# Substitutions in a minibinder against ribonuclease P protein

The target was the ribonuclease P protein component from Gammaproteobacteria.

Target sequence: MNYRFTRAQRLLTPADYSRTFDHPFRSSDRYFTVLAKAQAEKGQGRLGLAIAKKQLKKAHDRNLVKRIVRESFRLQQEKLTGFDIVVLVKGNVSLDNRQLLHQSLKQHWERIEKL

Starting binder sequence: QRRTLREAIEALGRAAAEFRRFVKRRAPSELIDKFDEKFLAFIKAMSAFLDAIDREGPRSIDPRRFEREWERLIDLFLDAFLATEEARERLERQ

This is the structural model for those sequences.
Amino acid sequence: MNYRFTRAQRLLTPADYSRTFDHPFRSSDRYFTVLAKAQAEKGQGRLGLAIAKKQLKKAHDRNLVKRIVRESFRLQQEKLTGFDIVVLVKGNVSLDNRQLLHQSLKQHWERIEKL
Amino acid sequence: QRRTLREAIEALGRAAAEFRRFVKRRAPSELIDKFDEKFLAFIKAMSAFLDAIDREGPRSIDPRRFEREWERLIDLFLDAFLATEEARERLERQ
Repeated sequence: MNYRFTRAQRLLTPADYSRTFDHPFRSSDRYFTVLAKAQAEKGQGRLGLAIAKKQLKKAHDRNLVKRIVRESFRLQQEKLTGFDIVVLVKGNVSLDNRQLLHQSLKQHWERIEKL
Repeated sequence: QRRTLREAIEALGRAAAEFRRFVKRRAPSELIDKFDEKFLAFIKAMSAFLDAIDREGPRSIDPRRFEREWERLIDLFLDAFLATEEARERLERQ
């Protein structure tokens, strides 16, 4: 099994983004808001990321959070088949305790799997 | 391809209009002002992007031709969405 996050797993097209924001399943906590939309033609799950620059002003911190989210998505990709997913990173994110971020993301993924 | 991109941009515009209706009805004035700043930036960028698409003619749009404009538009849309979420969270704490 290939565990790396590939370009095919990225939510890239404008149509896919706009569909994802059209009445999606929404799961939210203090760190993330996660939106999920069933794909019209079911395939590998895809991920789009959004980070408010005002909340994480350092580029290093934004890149680190992106890596954390992408790794969590990659490790759970079998559960996320057939979905386009957008993760919105909130300003309450703390890089001092990355385990809490991983636990938060895992719970969001589990909620999507139960759909 | 040009219809698909225009339709996606217009769908984001409709979503942002729903954010605006929610914020204007419910949020305190300081959050309305914050949202309006983000909303106006998004609307301005959306209008300019649609104008640019219209100037390119009817044939085809190379996705790489507009990649930077699309990424910028998405950033501005998400800023408006996050301002809406801030307003929603404030109301839930009341």

All structures were computer models, and the effects on binding were predicted from them rather than measured.

## Trial 1: alanine 8 to serine, leucine 78 to glutamate, phenylalanine 81 to tyrosine

Binder Ala8 lay against target Pro14, Leu78 against Ala50 and Leu88, and Phe81 against Leu88. The mutant showed diminished predicted binding and was discarded. It could not be placed reliably on the target, perhaps because each substitution added polarity to a nonpolar contact.

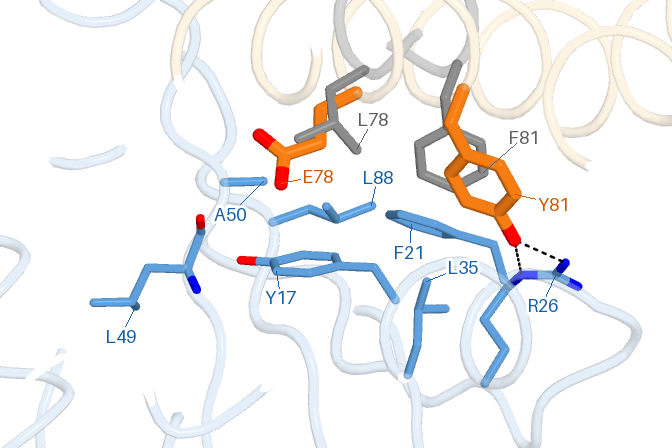
Leucine 78 to glutamate and phenylalanine 81 to tyrosine near target Phe21, Ala50 and Leu88, with old side chains gray, new ones orange and target residues blue. Throughout, dashed lines are the polar contacts of just the one model drawn; the text counts only contacts that most of the models share.

## Trial 2: glutamate 85 to aspartate

Binder Glu85 formed a salt bridge with target Arg26. The predicted outcome of shortening it was a loss of affinity, and glutamate was retained. No dependable complex emerged. Aspartate preserved the charge, so reach probably mattered too.

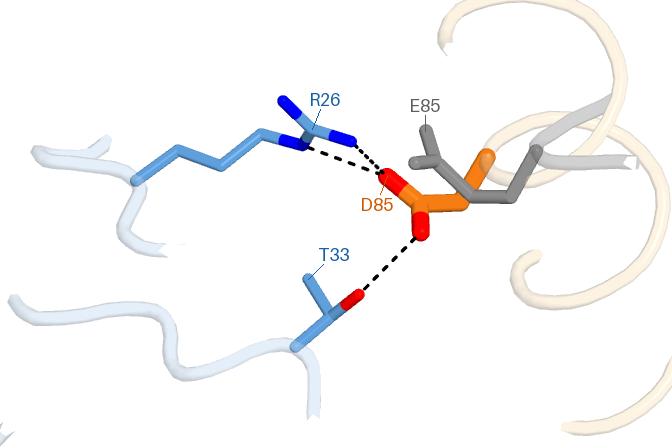
Glutamate 85 to aspartate beside target Arg26 and Thr33.

## Trial 3: leucine 78 to glutamine, phenylalanine 81 to proline, glutamate 89 to arginine

Binder Leu78 and Phe81 shared target Leu88, while Glu89 paired with target Lys90. As a result of these substitutions, predicted affinity decreased, and the parent stood. The binding mode became uncertain. Lost hydrophobic contact, a proline within the third helix and charge repulsion were all possible causes.

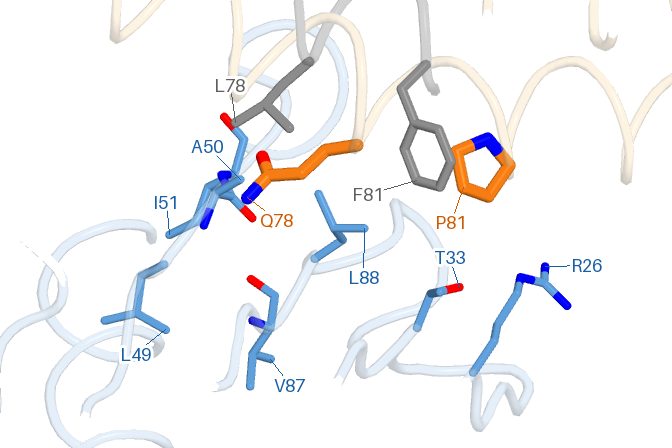
Leucine 78 to glutamine and phenylalanine 81 to proline, overlaid on the parent's pose near target Ala50 and Leu88.

## Trial 4: glutamate 30 to arginine, isoleucine 74 to phenylalanine

Binder Glu30 had no persistent target contact, and Ile74 rested on target Tyr17. The changes greatly increased the binder's predicted affinity, and this variant became the parent. Phe74 reached both Tyr17 and Phe21, and binder Glu85 gained a hydrogen bond to target Thr33. Arg30 remained unengaged, which made aromatic packing the likelier explanation, although neither substitution was tested alone.

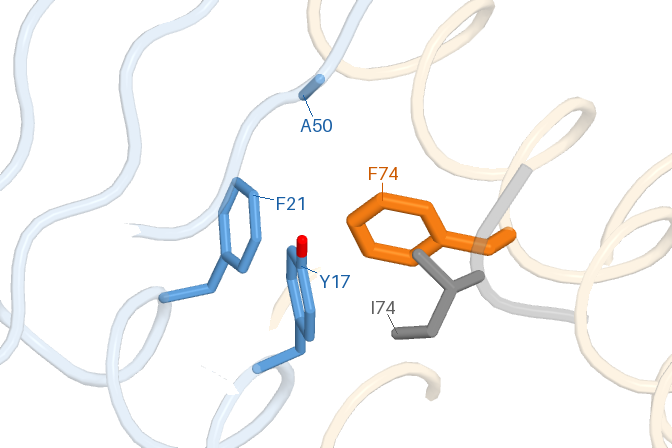
Isoleucine 74 to phenylalanine beside target Tyr17, Phe21 and Ala50.

## Trial 5: leucine 78 to alanine

Binder Leu78, in the third helix, contacted target Ala50. Truncating it was predicted to impair binding severely, so leucine stayed. The model gave no trustworthy arrangement, suggesting that a methyl group was too small to fill this nonpolar site.

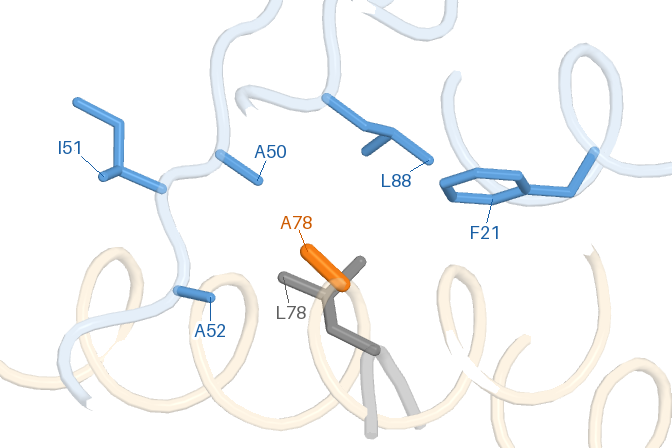
Leucine 78 to alanine near target Phe21, Ala50 and Leu88.

## Trial 6: glutamate 85 to arginine

Binder Glu85 bridged to target Arg26 and hydrogen-bonded to Thr33. The mutant's predicted binding was greatly diminished, and it was dropped. Its position on the target was unresolved, probably because a positive charge now faced Arg26.

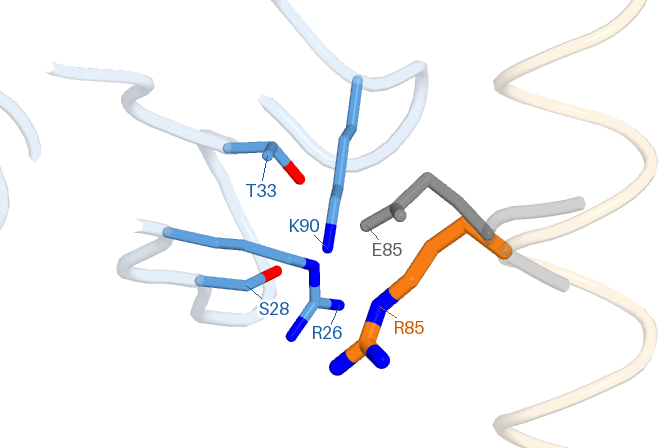
Glutamate 85 to arginine, overlaid on the parent's pose near target Arg26, Thr33 and Lys90.

## Trial 7: lysine 38 to methionine, glutamate 89 to leucine

Binder Lys38, in the second helix, sat near the similarly charged target Lys54, and Glu89 paired with Lys90. For this pair, the predicted outcome was a large loss of affinity, leaving the parent in place. No reliable complex was obtained. Losing the salt bridge may have outweighed any relief of repulsion.

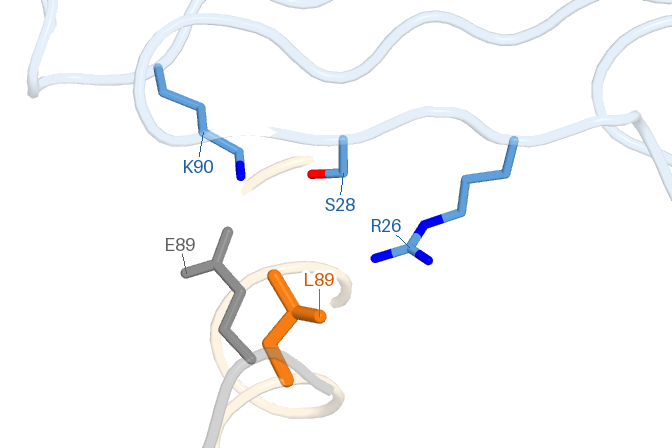
Glutamate 89 to leucine near target Arg26 and Lys90.

## Trial 8: alanine 15 to isoleucine

Binder Ala15, in the first helix, only grazed target Phe21. With this substitution, predicted affinity increased greatly, and the variant became the parent. Ile15 pressed against Phe21 and Asp22, and binder Leu78 also met Phe21. The larger side chain apparently filled a gap beside the aromatic ring.

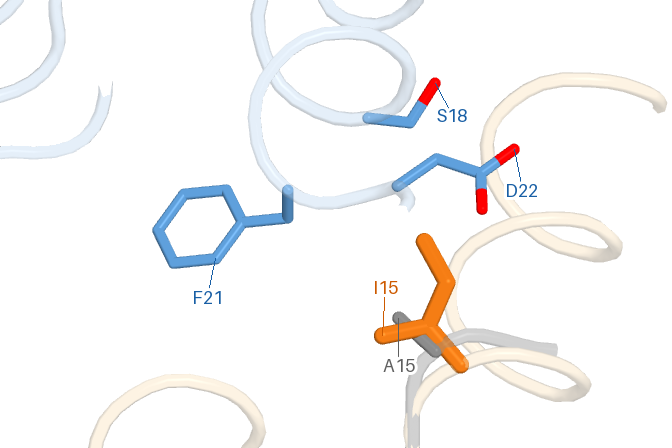
Alanine 15 to isoleucine beside target Ser18, Phe21 and Asp22.

## Trial 9: arginine 88 to tyrosine

Binder Arg88 lay against target Arg26 despite their like charges. The change decreased the binder's predicted affinity and was not kept. Tyr88 still touched Arg26, and binder Glu85 gained packing against target Thr33, so the contacts did not explain the loss.

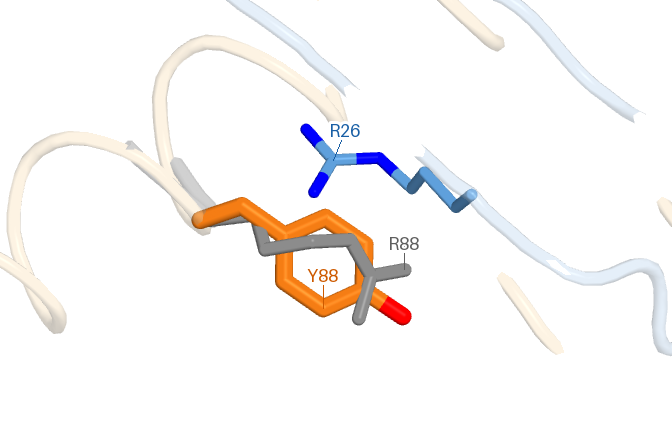
Arginine 88 to tyrosine beside target Arg26.

## Trial 10: alanine 11 to leucine, aspartate 75 to glutamate, phenylalanine 81 to glutamine

Binder Ala11 brushed target Ser18, and Asp75 skimmed Ile51, Ala52 and Lys53. Phe81 nestled among target Phe21, Thr33, Leu35 and Leu88. The combination was predicted to impair binding severely and was discarded.

Leu11 reached Ser18 and Asp22, and Glu75 only grazed Lys53. Gln81 retained just Phe21, while binder Glu92 lost its salt bridge to target Arg26. Vacating the hydrophobic site at position 81 was a plausible cause, though not an isolated one.

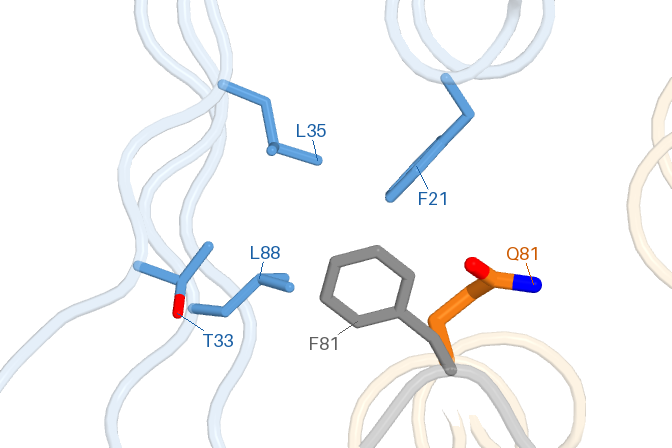
Phenylalanine 81 to glutamine among target Phe21, Thr33, Leu35 and Leu88.

## Trial 11: alanine 11 to histidine, aspartate 79 to methionine, glutamate 89 to aspartate

Binder Ala11 scarcely reached target Ser18, while Asp79 and Glu89 formed salt bridges with Lys54 and Lys90, respectively. The mutant showed enhanced predicted binding and became the parent. His11 hydrogen-bonded to Ser18 and Asp22, Met79 lay along Lys54, and Asp89 engaged both Arg26 and Lys90. The added polar contacts may have more than offset the lost Lys54 bridge.

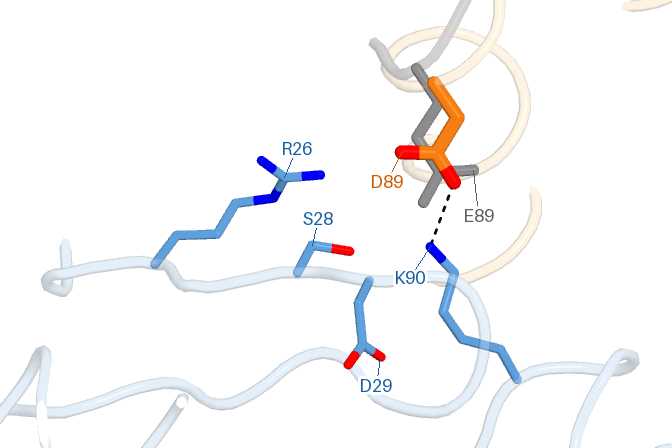
Glutamate 89 to aspartate near target Arg26 and Lys90.

## Trial 12: histidine 11 to lysine, methionine 79 to glutamate, glutamate 92 to alanine

Binder His11 hydrogen-bonded to target Ser18 and Asp22, Met79 touched Lys54, and Glu92 paired with Arg26. The predicted outcome was essentially no change in affinity, so the parent remained. Lys11 and Glu79 made salt bridges with Asp22 and Lys54, respectively, whereas Ala92 lost contact with the target. Gains and losses may have cancelled.

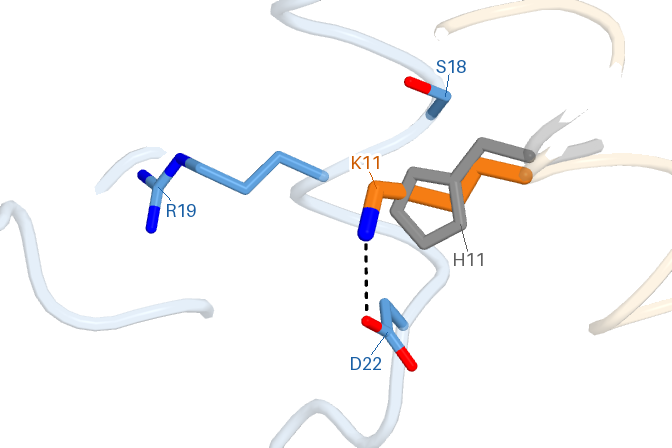
Histidine 11 to lysine near target Ser18, Arg19 and Asp22.

## Trial 13: glutamate 18 to arginine, lysine 38 to tyrosine, leucine 78 to valine

Binder Glu18 hydrogen-bonded to target His23 but, like Lys38, faced its own charge, at target Asp22 and Lys54 respectively. Leu78 touched target Phe21 and Ala50. As a result of the substitutions, predicted affinity increased, and all were carried forward.

Arg18 formed a salt bridge with Asp22 and leaned on His23, while Tyr38 hydrogen-bonded to Lys54. Val78 kept Ala50, and binder Asp75 and Met79 settled against target Ala52. Turning repulsions into attractions probably helped, although individual contributions were not separated.

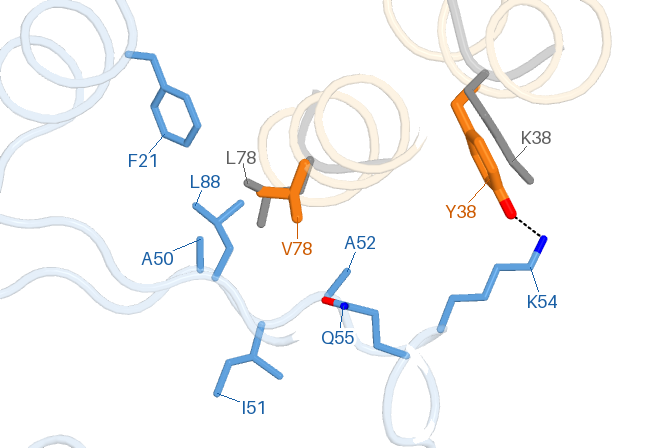
Leucine 78 to valine and lysine 38 to tyrosine near target Ala50, Ala52 and Lys54.

## Trial 14: alanine 8 to phenylalanine, glutamate 71 to proline, glutamate 85 to leucine

Binder Ala8 fitted against target Pro14 and Ala15, Glu71 had no lasting contact, and Glu85 engaged Arg26 and Thr33. These changes greatly decreased the binder's predicted affinity and were dropped.

Phe8 touched Pro14 and Ser18, but binder Leu5 and Trp70 lost Pro14, and Trp70 also lost Tyr17. Leu85 touched Arg26 without any polar bond. Crowding by Phe8, helix distortion by the unengaged Pro71 and the missing carboxylate could each have contributed.

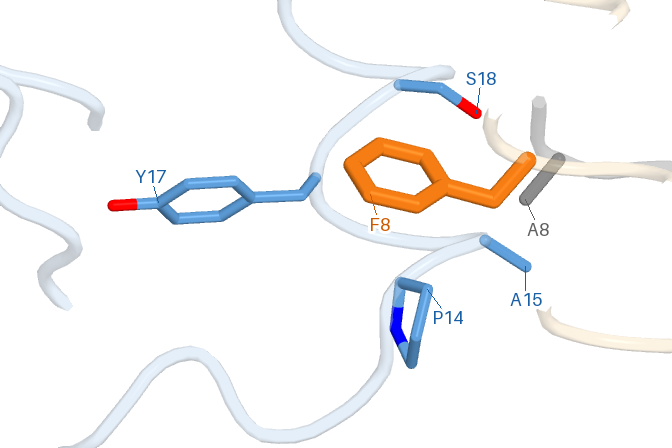
Alanine 8 to phenylalanine near target Pro14, Ala15 and Ser18.

## Trial 15: phenylalanine 74 to isoleucine, phenylalanine 81 to tryptophan

Binder Phe74 contacted target Tyr17, Phe21 and Ala50, while Phe81 contacted Phe21, Thr33, Leu35 and Leu88. The pair was predicted to make little difference to binding, and the parent was retained.

Ile74 made only glancing contacts, whereas Trp81 traded Thr33 for Pro24. Binder Asp89 lost its salt bridges, and Glu85 gained one to target Lys90. The larger ring may have compensated for looser packing at position 74.

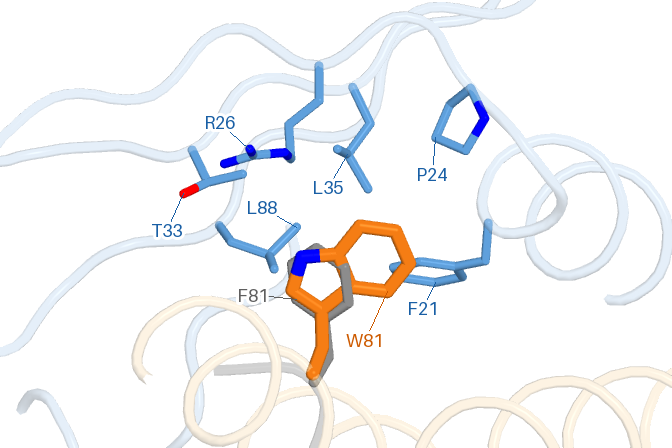
Phenylalanine 81 to tryptophan among target Phe21, Pro24, Leu35 and Leu88.

## Trial 16: alanine 8 to valine, leucine 12 to glutamate, glutamate 85 to lysine

Binder Ala8 touched target Pro14 and Ala15, Leu12 touched Ser18, and Glu85 engaged Arg26 and Thr33. The mutant's predicted binding was greatly diminished, and it was discarded. No credible binding mode was found. Charge reversal at position 85 might have sufficed, as in trial 6, leaving the other effects unknown.

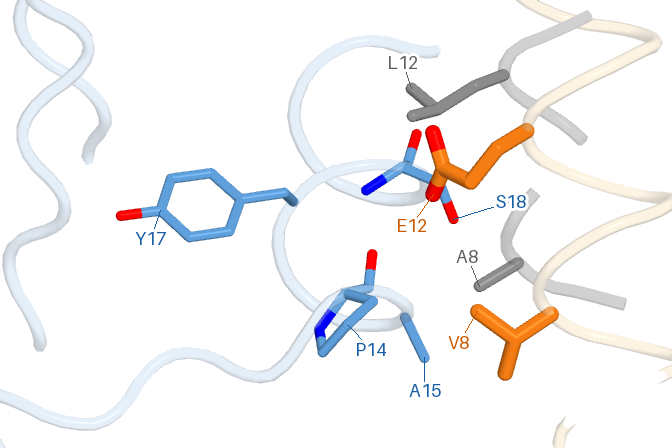
Alanine 8 to valine and leucine 12 to glutamate, overlaid on the parent's pose near target Pro14, Ala15 and Ser18.

## Final design

The best design came from trial 13 and combined the substitutions of trials 4, 8, 11 and 13. Its interface was modelled with confidence, and its predicted binding far exceeded that of the starting design.

Final binder sequence: QRRTLREAIEHLGRIAARFRRFVKRRAPSRLIDKFDEYFLAFIKAMSAFLDAIDREGPRSIDPRRFEREWERLFDLFVMAFLATEEARDRLERQ

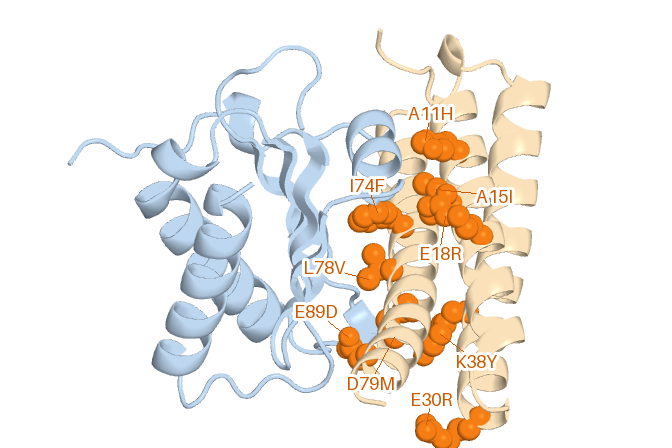
The final complex, with the target pale blue, the binder pale orange and side chains that differ from the start as orange spheres.

## What the predictions favored

The predictions favored hydrophobic packing around target Tyr17, Phe21, Ala50 and Leu88. On the binder, this meant isoleucine at 15, leucine or valine at 78, and phenylalanine at 74 and 81, although Ile74 with Trp81 fared similarly. Leu5, Ala8 and Trp70 covered target Pro14.

Around this core, the preferred side chains complemented the target's charges. Binder position 85 called for glutamate and 89 for an acid, facing target Arg26 and Lys90. Binder His11 and Arg18 suited target Asp22, while Tyr38 and Met79 suited Lys54, though all arrived alongside other substitutions.

The clearest things to avoid were alanine at 78, aspartate or arginine at 85, and tyrosine at 88. Polar residues at 78 or 81, prolines in the third helix, nonacidic residues at 89 and replacements of Ala8 also accompanied weaker predicted binding, but were tried only in combinations.